# Mutating a minibinder against a proline-rich surface

Proline rings and leucine side chains give a binder something to pack against, but neither can form a hydrogen bond. A site rich in them asks for a close nonpolar fit, with polar partners found on the backbone or on neighbouring side chains. Such a site, built mostly from loops, lies on 2-C-methyl-D-erythritol 2,4-cyclodiphosphate synthase from Thermus thermophilus.

Target sequence: MRIGYGEDSHRLEEGRPLYLCGLLIPSPVGALAHSDGDAALHALTDALLSAYGLGDIGLLFPDTDPRWRGERSEVFLREALRLVEARGARLLQASLVLTLDRPKLGPHRKALVDSLARLLRLPQDRIGLTFKTSEGLAPSHVQARAVVLLDG

Starting minibinder, 67 residues: QDAYYDFFMRVGENAKSLSDKDIEKIVKEFNKLFGSPKLFKTFALYIKQIDEDAYKRLEEAYKKYIQ

Folding the sequences together gives this model.
């Protein structure tokens, strides 16, 4: 049994798309990032890598490498899963906290959990998804925190 | 946010049944309310997630009537 923790955050900018958990969320603002800026998938990627001491998303998928520039965050997550599975890992559970003041994520909970279940190949009852706000302190910011439990 | 979010949700819910007249009305109303090519691009990407035909028709109509 191993645990991994990861987190990521992005500044929000008007006119950019807001991707979370592999889905585009209706929003006038979205992440300022070199990739699609999916903080949830970035946090999960880091959590997986850290569980095996493989570094972090910046080490394995640097923005200076043209293979990764502009790529969807699903690609980073898929490669992290492949790397830990090649070492005998089995993902058992994931818990995710998303901090975002606007838009409200409650209406999207089912779609977000469904997307995570598909991406992680986990049943929905093995995926925790919690929504928080910054209480107005960081309205132009999105943050994700992730914990994973791995057998292996 | 409420007006922008509500626009996305309303159009998304009906994306599979939009007439050509609906498409024209949507792009003109979007431009009147928000006046932003960047925001329209994000809106169109959201619709693409639901229905690719509606997405293509919205992009074409935006170019024809707005740009």
């Amino acid at each position: 049994m191993r645990i991994g923790y990861g987190e990521d955050s992005h500044r929000l900018e008007e006119g950019r798309p807001l991707y979370l958990c592999g889905l585009l969320i209706p929003s006038p603002v979205g992440a300022l990032a070199h990739s699609d800026g999916d903080a949830a998938l970035h946090a999960l990627t880091d959590a997986l890598l850290s569980a095996y001491g493989l570094g972090d998303i910046g080490l394995l998928f640097p923005d200076t490498d043209p293979r990764w520039r502009g790529e969807r965050s699903e690609v980073f997550l898929r490669e992290a899963l492949r790397l830990v599975e090649a070492r005998g890992a089995r993902l058992l559970q994931a818990s995710l906290v998303l901090t975002l003041d606007r838009p409200k994520l409650g209406p999207h909970r089912k779609a977000l959990v469904d997307s995570l279940a598909r991406l992680l190949r986990l049943p929905q009852d093995r995926i925790g998804l919690t929504f928080k706000t910054s209480e107005g302190l960081a309205p132009s910011h999105v943050q994700a925190r992730a914990v994973v439990l791995l057998d292996g | 946010q409420d007006a922008y979010y509500d626009f996305f949700m309303r159009v998304g819910e009906n994306a599979k049944s939009l007439s050509d007249k609906d498409i024209e009305k949507i792009v003109k109303e979007f431009n009147k309310l928000f006046g932003s090519p960047k925001l329209f691009k994000t809106f169109a990407l959201y619709i693409k997630q639901i229905d690719e035909d509606a997405y293509k028709r919205l992009e074409e109509a935006y170019k024809k009537y707005i740009q």

The binder's helix 1 meets target residues Pro26 to Pro28, Pro103 and His108, while its helix 3 meets Gly15, Pro17, Leu24, Pro26 and Pro28. Each mutant is compared with the template, the best design so far. All structures and outcomes here come from computational predictions of the interface, not from measurements.

## Lys38Leu, Leu39Asp and Leu45Tyr

Computationally, the binder carrying these mutations binds far less favorably than the template. The original side chains touch target Gly15, Pro28 and Leu24, respectively, and the mutant cannot be placed reliably. A carboxylate beside a proline ring may be costly, but no mutation is isolated.

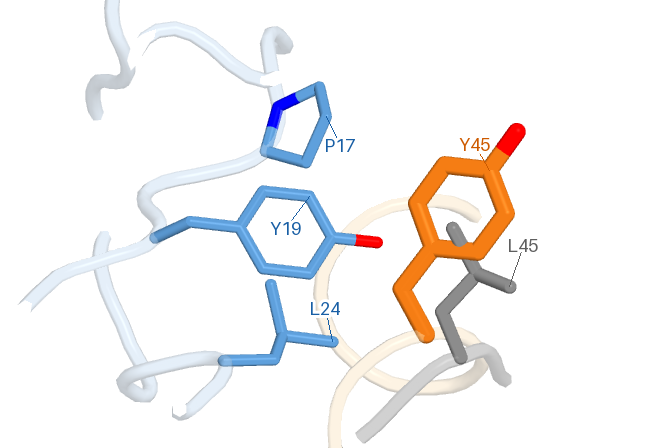
Leu45Tyr near target Pro17, Tyr19 and Leu24, with the old side chain gray, the new one orange and target residues blue. Each close-up shows one of several predicted models, with close polar atoms joined by dashes; the text follows the consensus of the predictions, so the two can differ.

## Gln1Arg, Tyr5Trp and Phe8Tyr

Under these mutations, predicted binding is worse. In the template, Gln1 touches target Pro28, both rings lie against Pro26, and Tyr5 hydrogen-bonds to target His108. The mutant's placement is uncertain, though three larger side chains could crowd this face.

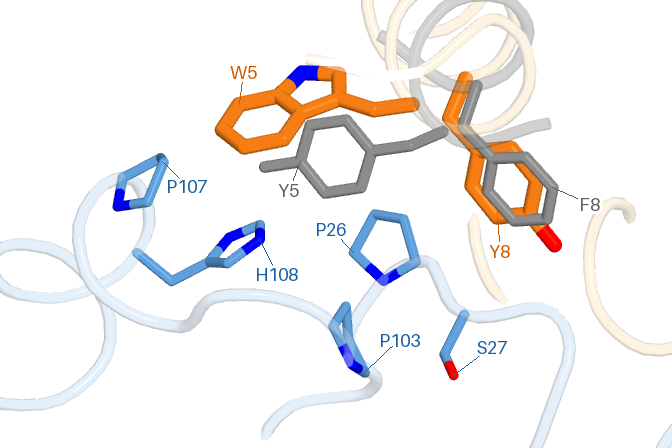
Tyr5Trp and Phe8Tyr near target Pro26, Pro103 and His108.

## Glu59Lys

Glu59Lys likely makes the binder neither tighter nor looser in the model. Neither side chain at this helix 4 position steadily touches the target, which may explain why reversing the charge matters little. The template stays.

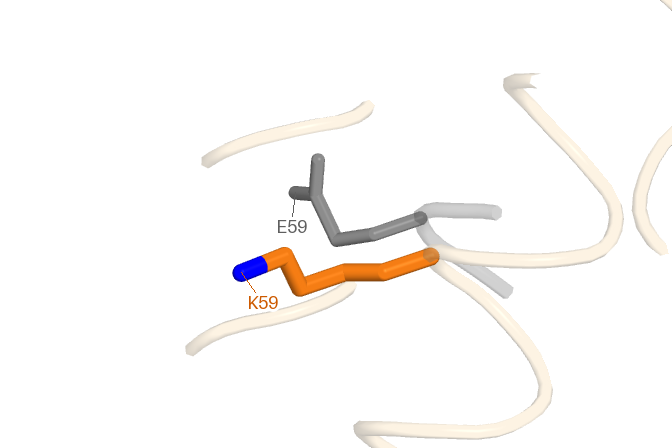
Glu59Lys, with no target residue close enough to draw.

## Gln49Ala

Under Gln49Ala, predicted affinity goes down. Gln49 rests against target Leu24 and hydrogen-bonds to its backbone. The mutant has no dependable pose, plausibly because alanine lacks both the reach and the amide for that interaction.

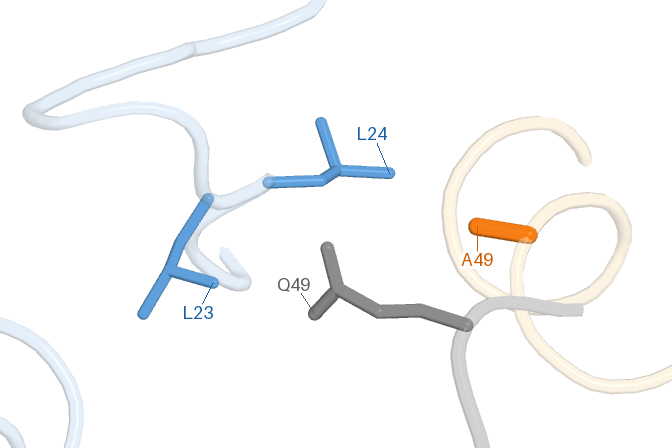
Gln49Ala beside target Leu23 and Leu24.

## Asp22Glu, Lys38Glu and Leu45Asp

Computationally, this mutant binds comparably to the template, which is retained. Binder position 22 remains outside the interface, position 38 loses its contact with target Gly15, and Asp45 only grazes target Tyr19 and Leu24. Binder Gln49 gains a contact with target Leu23. The original packing at 38 and 45 appears dispensable.

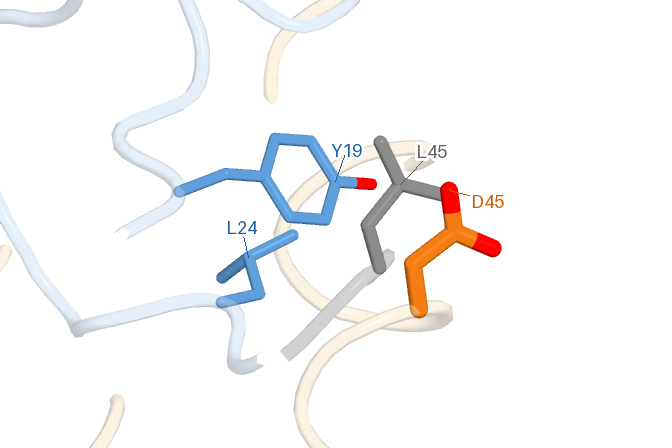
Leu45Asp beside target Tyr19 and Leu24.

## Leu45Phe

Under Leu45Phe, modelled binding is worse. Leucine lies against target Leu24, whereas the mutant finds no clear placement. Since aspartate is tolerated in combination and tyrosine appears in a much poorer mutant, aromatic bulk may be the difficulty.

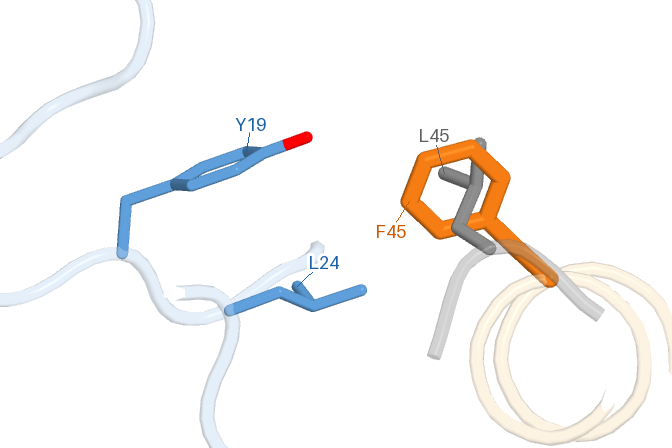
Leu45Phe beside target Tyr19 and Leu24.

## Tyr46His

Tyr46His is predicted to make a looser binder. Tyr46 spans target Leu24 and Pro26. The new contacts are uncertain, but a smaller, more polar ring probably covers this nonpolar patch less well.

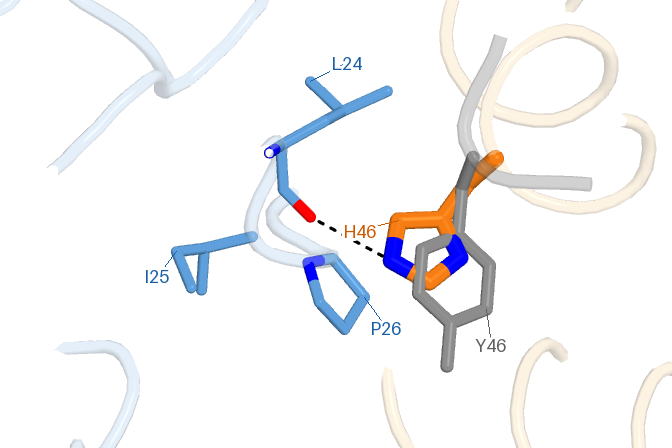
Tyr46His near target Leu24, Ile25 and Pro26.

## Leu39Val, Thr42Trp and Gln49Phe

Under these mutations, computed affinity falls. The original residues meet target Pro28, Pro17 and Leu24, respectively, and no reliable arrangement replaces theirs. Losing the Gln49 amide is one possible cause, alongside the size changes at binder positions 39 and 42.

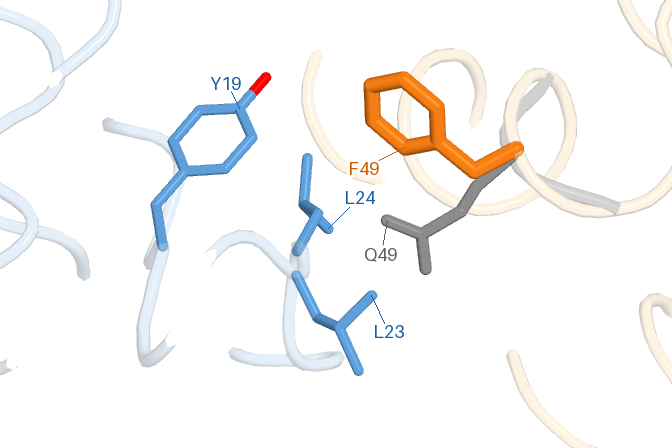
Gln49Phe near target Tyr19, Leu23 and Leu24, with the mutant laid onto the earlier design's pose.

## Tyr5Phe

Computationally, the Tyr5Phe mutant binds less favorably than the template. Tyr5 nestles against target Pro26, Pro103 and His108, hydrogen-bonding to the histidine. Removing only its hydroxyl leaves the pose in doubt, suggesting that this bond helps position helix 1.

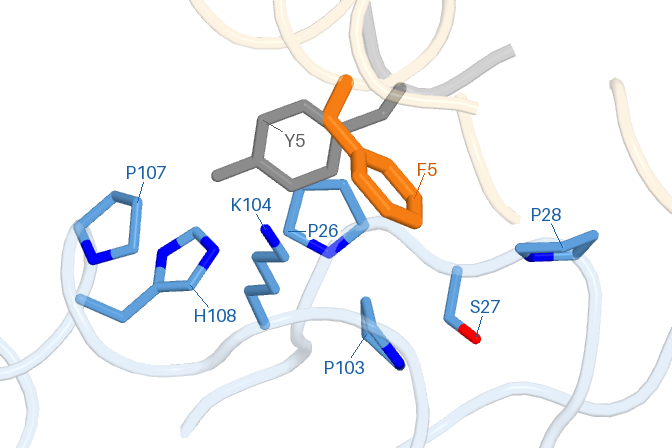
Tyr5Phe among target Pro26, Pro103 and His108.

## Gln49Phe

Under Gln49Phe alone, predicted binding is worse, and the binder's position is unresolved. Phenylalanine offers ample nonpolar surface but, like alanine, has no side-chain group to bond with the backbone of target Leu24. Together, the two substitutions point to the amide as the useful feature.

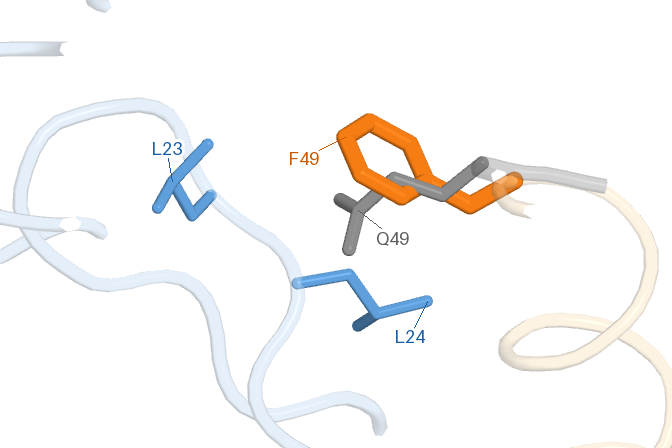
Gln49Phe beside target Leu23 and Leu24.

## Met9Trp

Met9Trp is expected to loosen binding. Met9 leans on target His108, and the mutant yields no trustworthy contacts. A flexible methionine may fit where a rigid indole cannot.

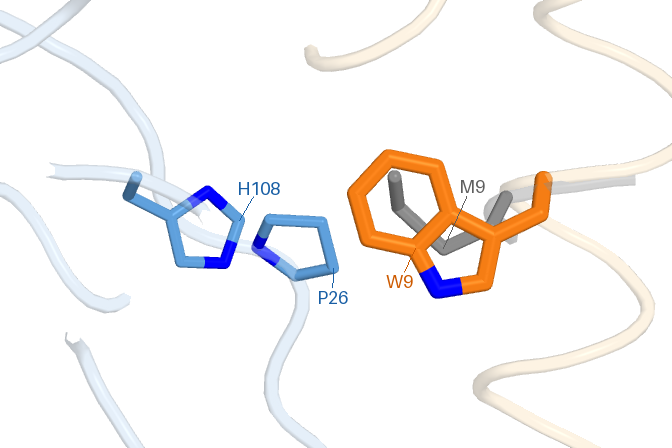
Met9Trp near target Pro26 and His108.

## Tyr4Phe, Leu39Ser and Tyr46Asp

Under these mutations, predicted affinity drops sharply, with no convincing pose. In the template, Tyr4 covers target Ser27 and Pro28, Leu39 meets target Pro28, and Tyr46 covers target Leu24 and Pro26. Lost nonpolar surface at 39 and 46 is a plausible cause, although the three effects cannot be separated.

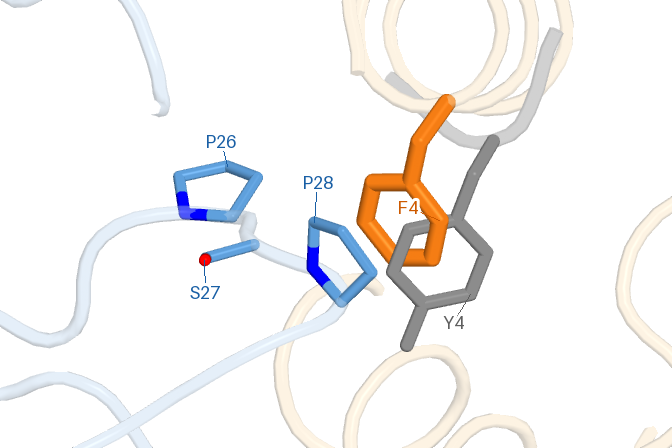
Tyr4Phe near target Pro26, Ser27 and Pro28.

## Ala3Lys

Computationally, the binder carrying Ala3Lys binds more favorably and becomes the template. Neither alanine nor lysine makes a steady target contact here. Elsewhere, binder Gln1 now touches target Lys104 and hydrogen-bonds to its backbone, and binder Lys38 forms a salt bridge with target Glu13. The benefit seems indirect, and the contacts do not show how it arises.

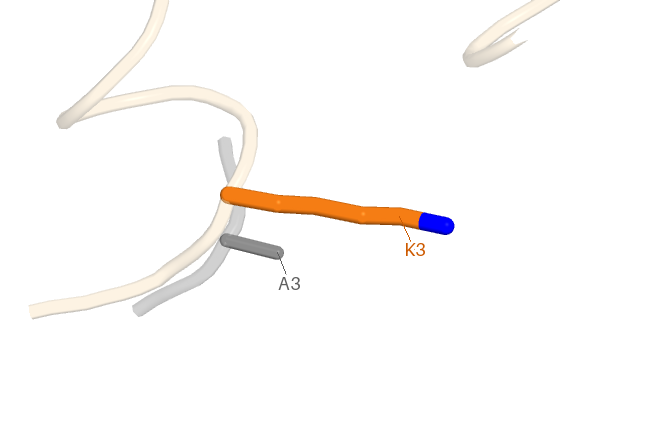
Ala3Lys, with no target residue close enough to draw.

## Phe8Leu, Leu39Gln and Tyr46Trp

Under these mutations, predicted binding is essentially unaffected, so they are not kept. Leu8 preserves the contact with target Pro26, while Gln39 only brushes target Gly15 and Pro28, where leucine packs. Trp46 keeps target Pro26 but loses Leu24, and the binder's Lys38 salt bridge disappears. Position 8 apparently does not require a ring.

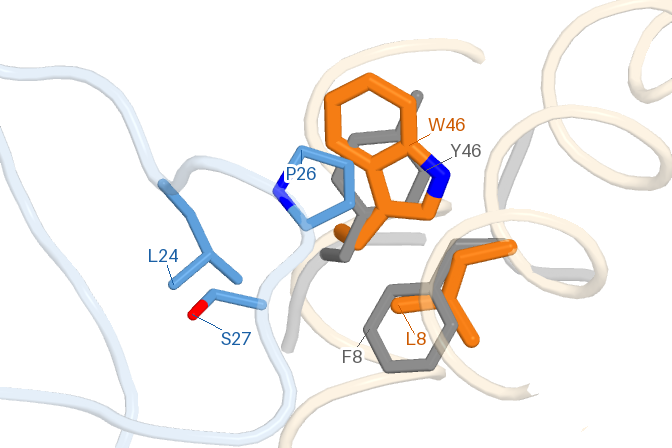
Tyr46Trp and Phe8Leu near target Leu24, Pro26 and Ser27.

## Met9Phe

Met9Phe is predicted to make a much looser binder. Methionine's contact with target His108 gives way to an uncertain pose. With tryptophan also unfavorable, this position seems poorly suited to rigid aromatic side chains.

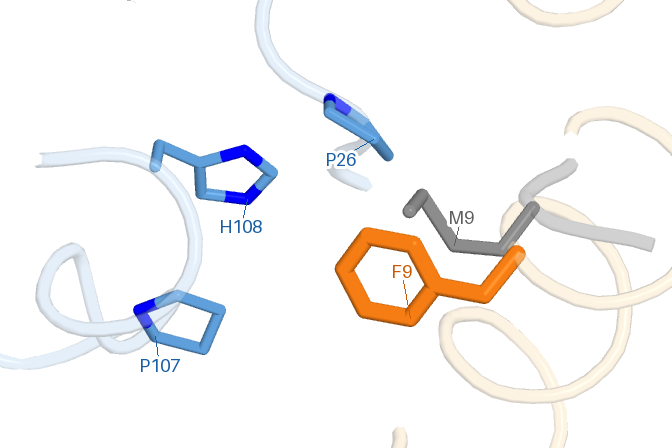
Met9Phe near target Pro26, Pro107 and His108.

## Phe8Ser, Thr42Asn and Glu60Lys

Under these mutations, predicted affinity rises greatly, and the mutant becomes the template. Ser8 still touches target Pro26. Asn42, like the previous template's threonine, rests on target Pro17 and hydrogen-bonds to the Gly15 backbone. Binder position 60 has no steady contact before or after.

Binder Tyr4 gains a contact with target Pro26, while Lys38, Leu39 and Tyr46 lose theirs with target Glu13, Gly15 and Leu24, respectively. A smaller residue at 8 might let helix 1 settle differently, but the contacts do not explain so large a gain, and no single mutation can take the credit.

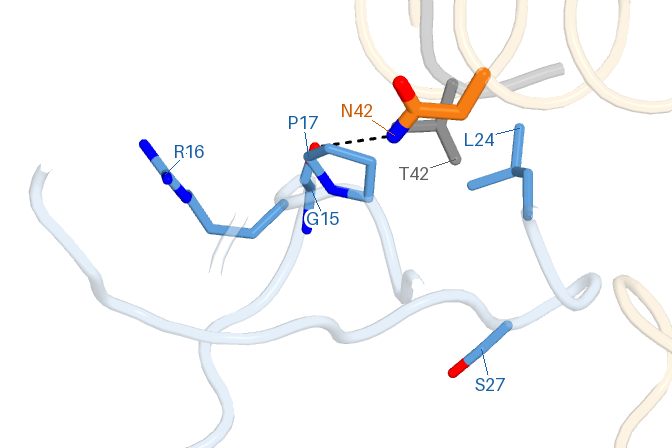
Thr42Asn near target Gly15, Arg16 and Pro17.

## The design with Ala3Lys, Phe8Ser, Thr42Asn and Glu60Lys

The best design overall carries these four mutations. Its interface is confidently modelled, and its predicted binding is far better than that of the starting minibinder.

Final sequence: QDKYYDFSMRVGENAKSLSDKDIEKIVKEFNKLFGSPKLFKNFALYIKQIDEDAYKRLEKAYKKYIQ

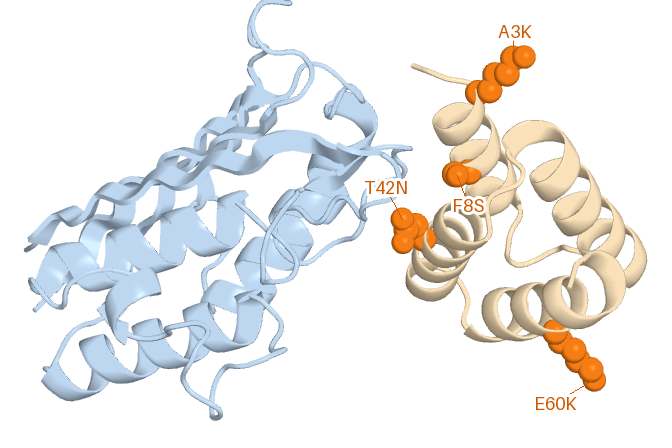
The final complex, with the target pale blue, the binder pale orange and side chains that differ from the start as orange spheres.

## What this target wants from a binder

The predictions favor tyrosine rings against the target's prolines, supported by a few hydrogen bonds. On helix 1, Tyr4 covers target Pro26 to Pro28, Tyr5 appears to need its hydroxyl for target His108, and flexible Met9 rests against the same histidine. Position 8 can be as small as serine, at least in combination.

On helix 3, they favor a large aromatic residue at 46 against target Pro26, and glutamine at 49 to reach the target's Leu24 backbone. Binder Asn42 supplies another backbone hydrogen bond, and Leu39 covers target Pro28, though neither position is tested alone. Lysine at 3 helps in the model without a steady contact.

The predictions argue against aromatic bulk at binder positions 9 and 45, histidine at 46, and removing the hydrogen-bonding groups at 5 and 49.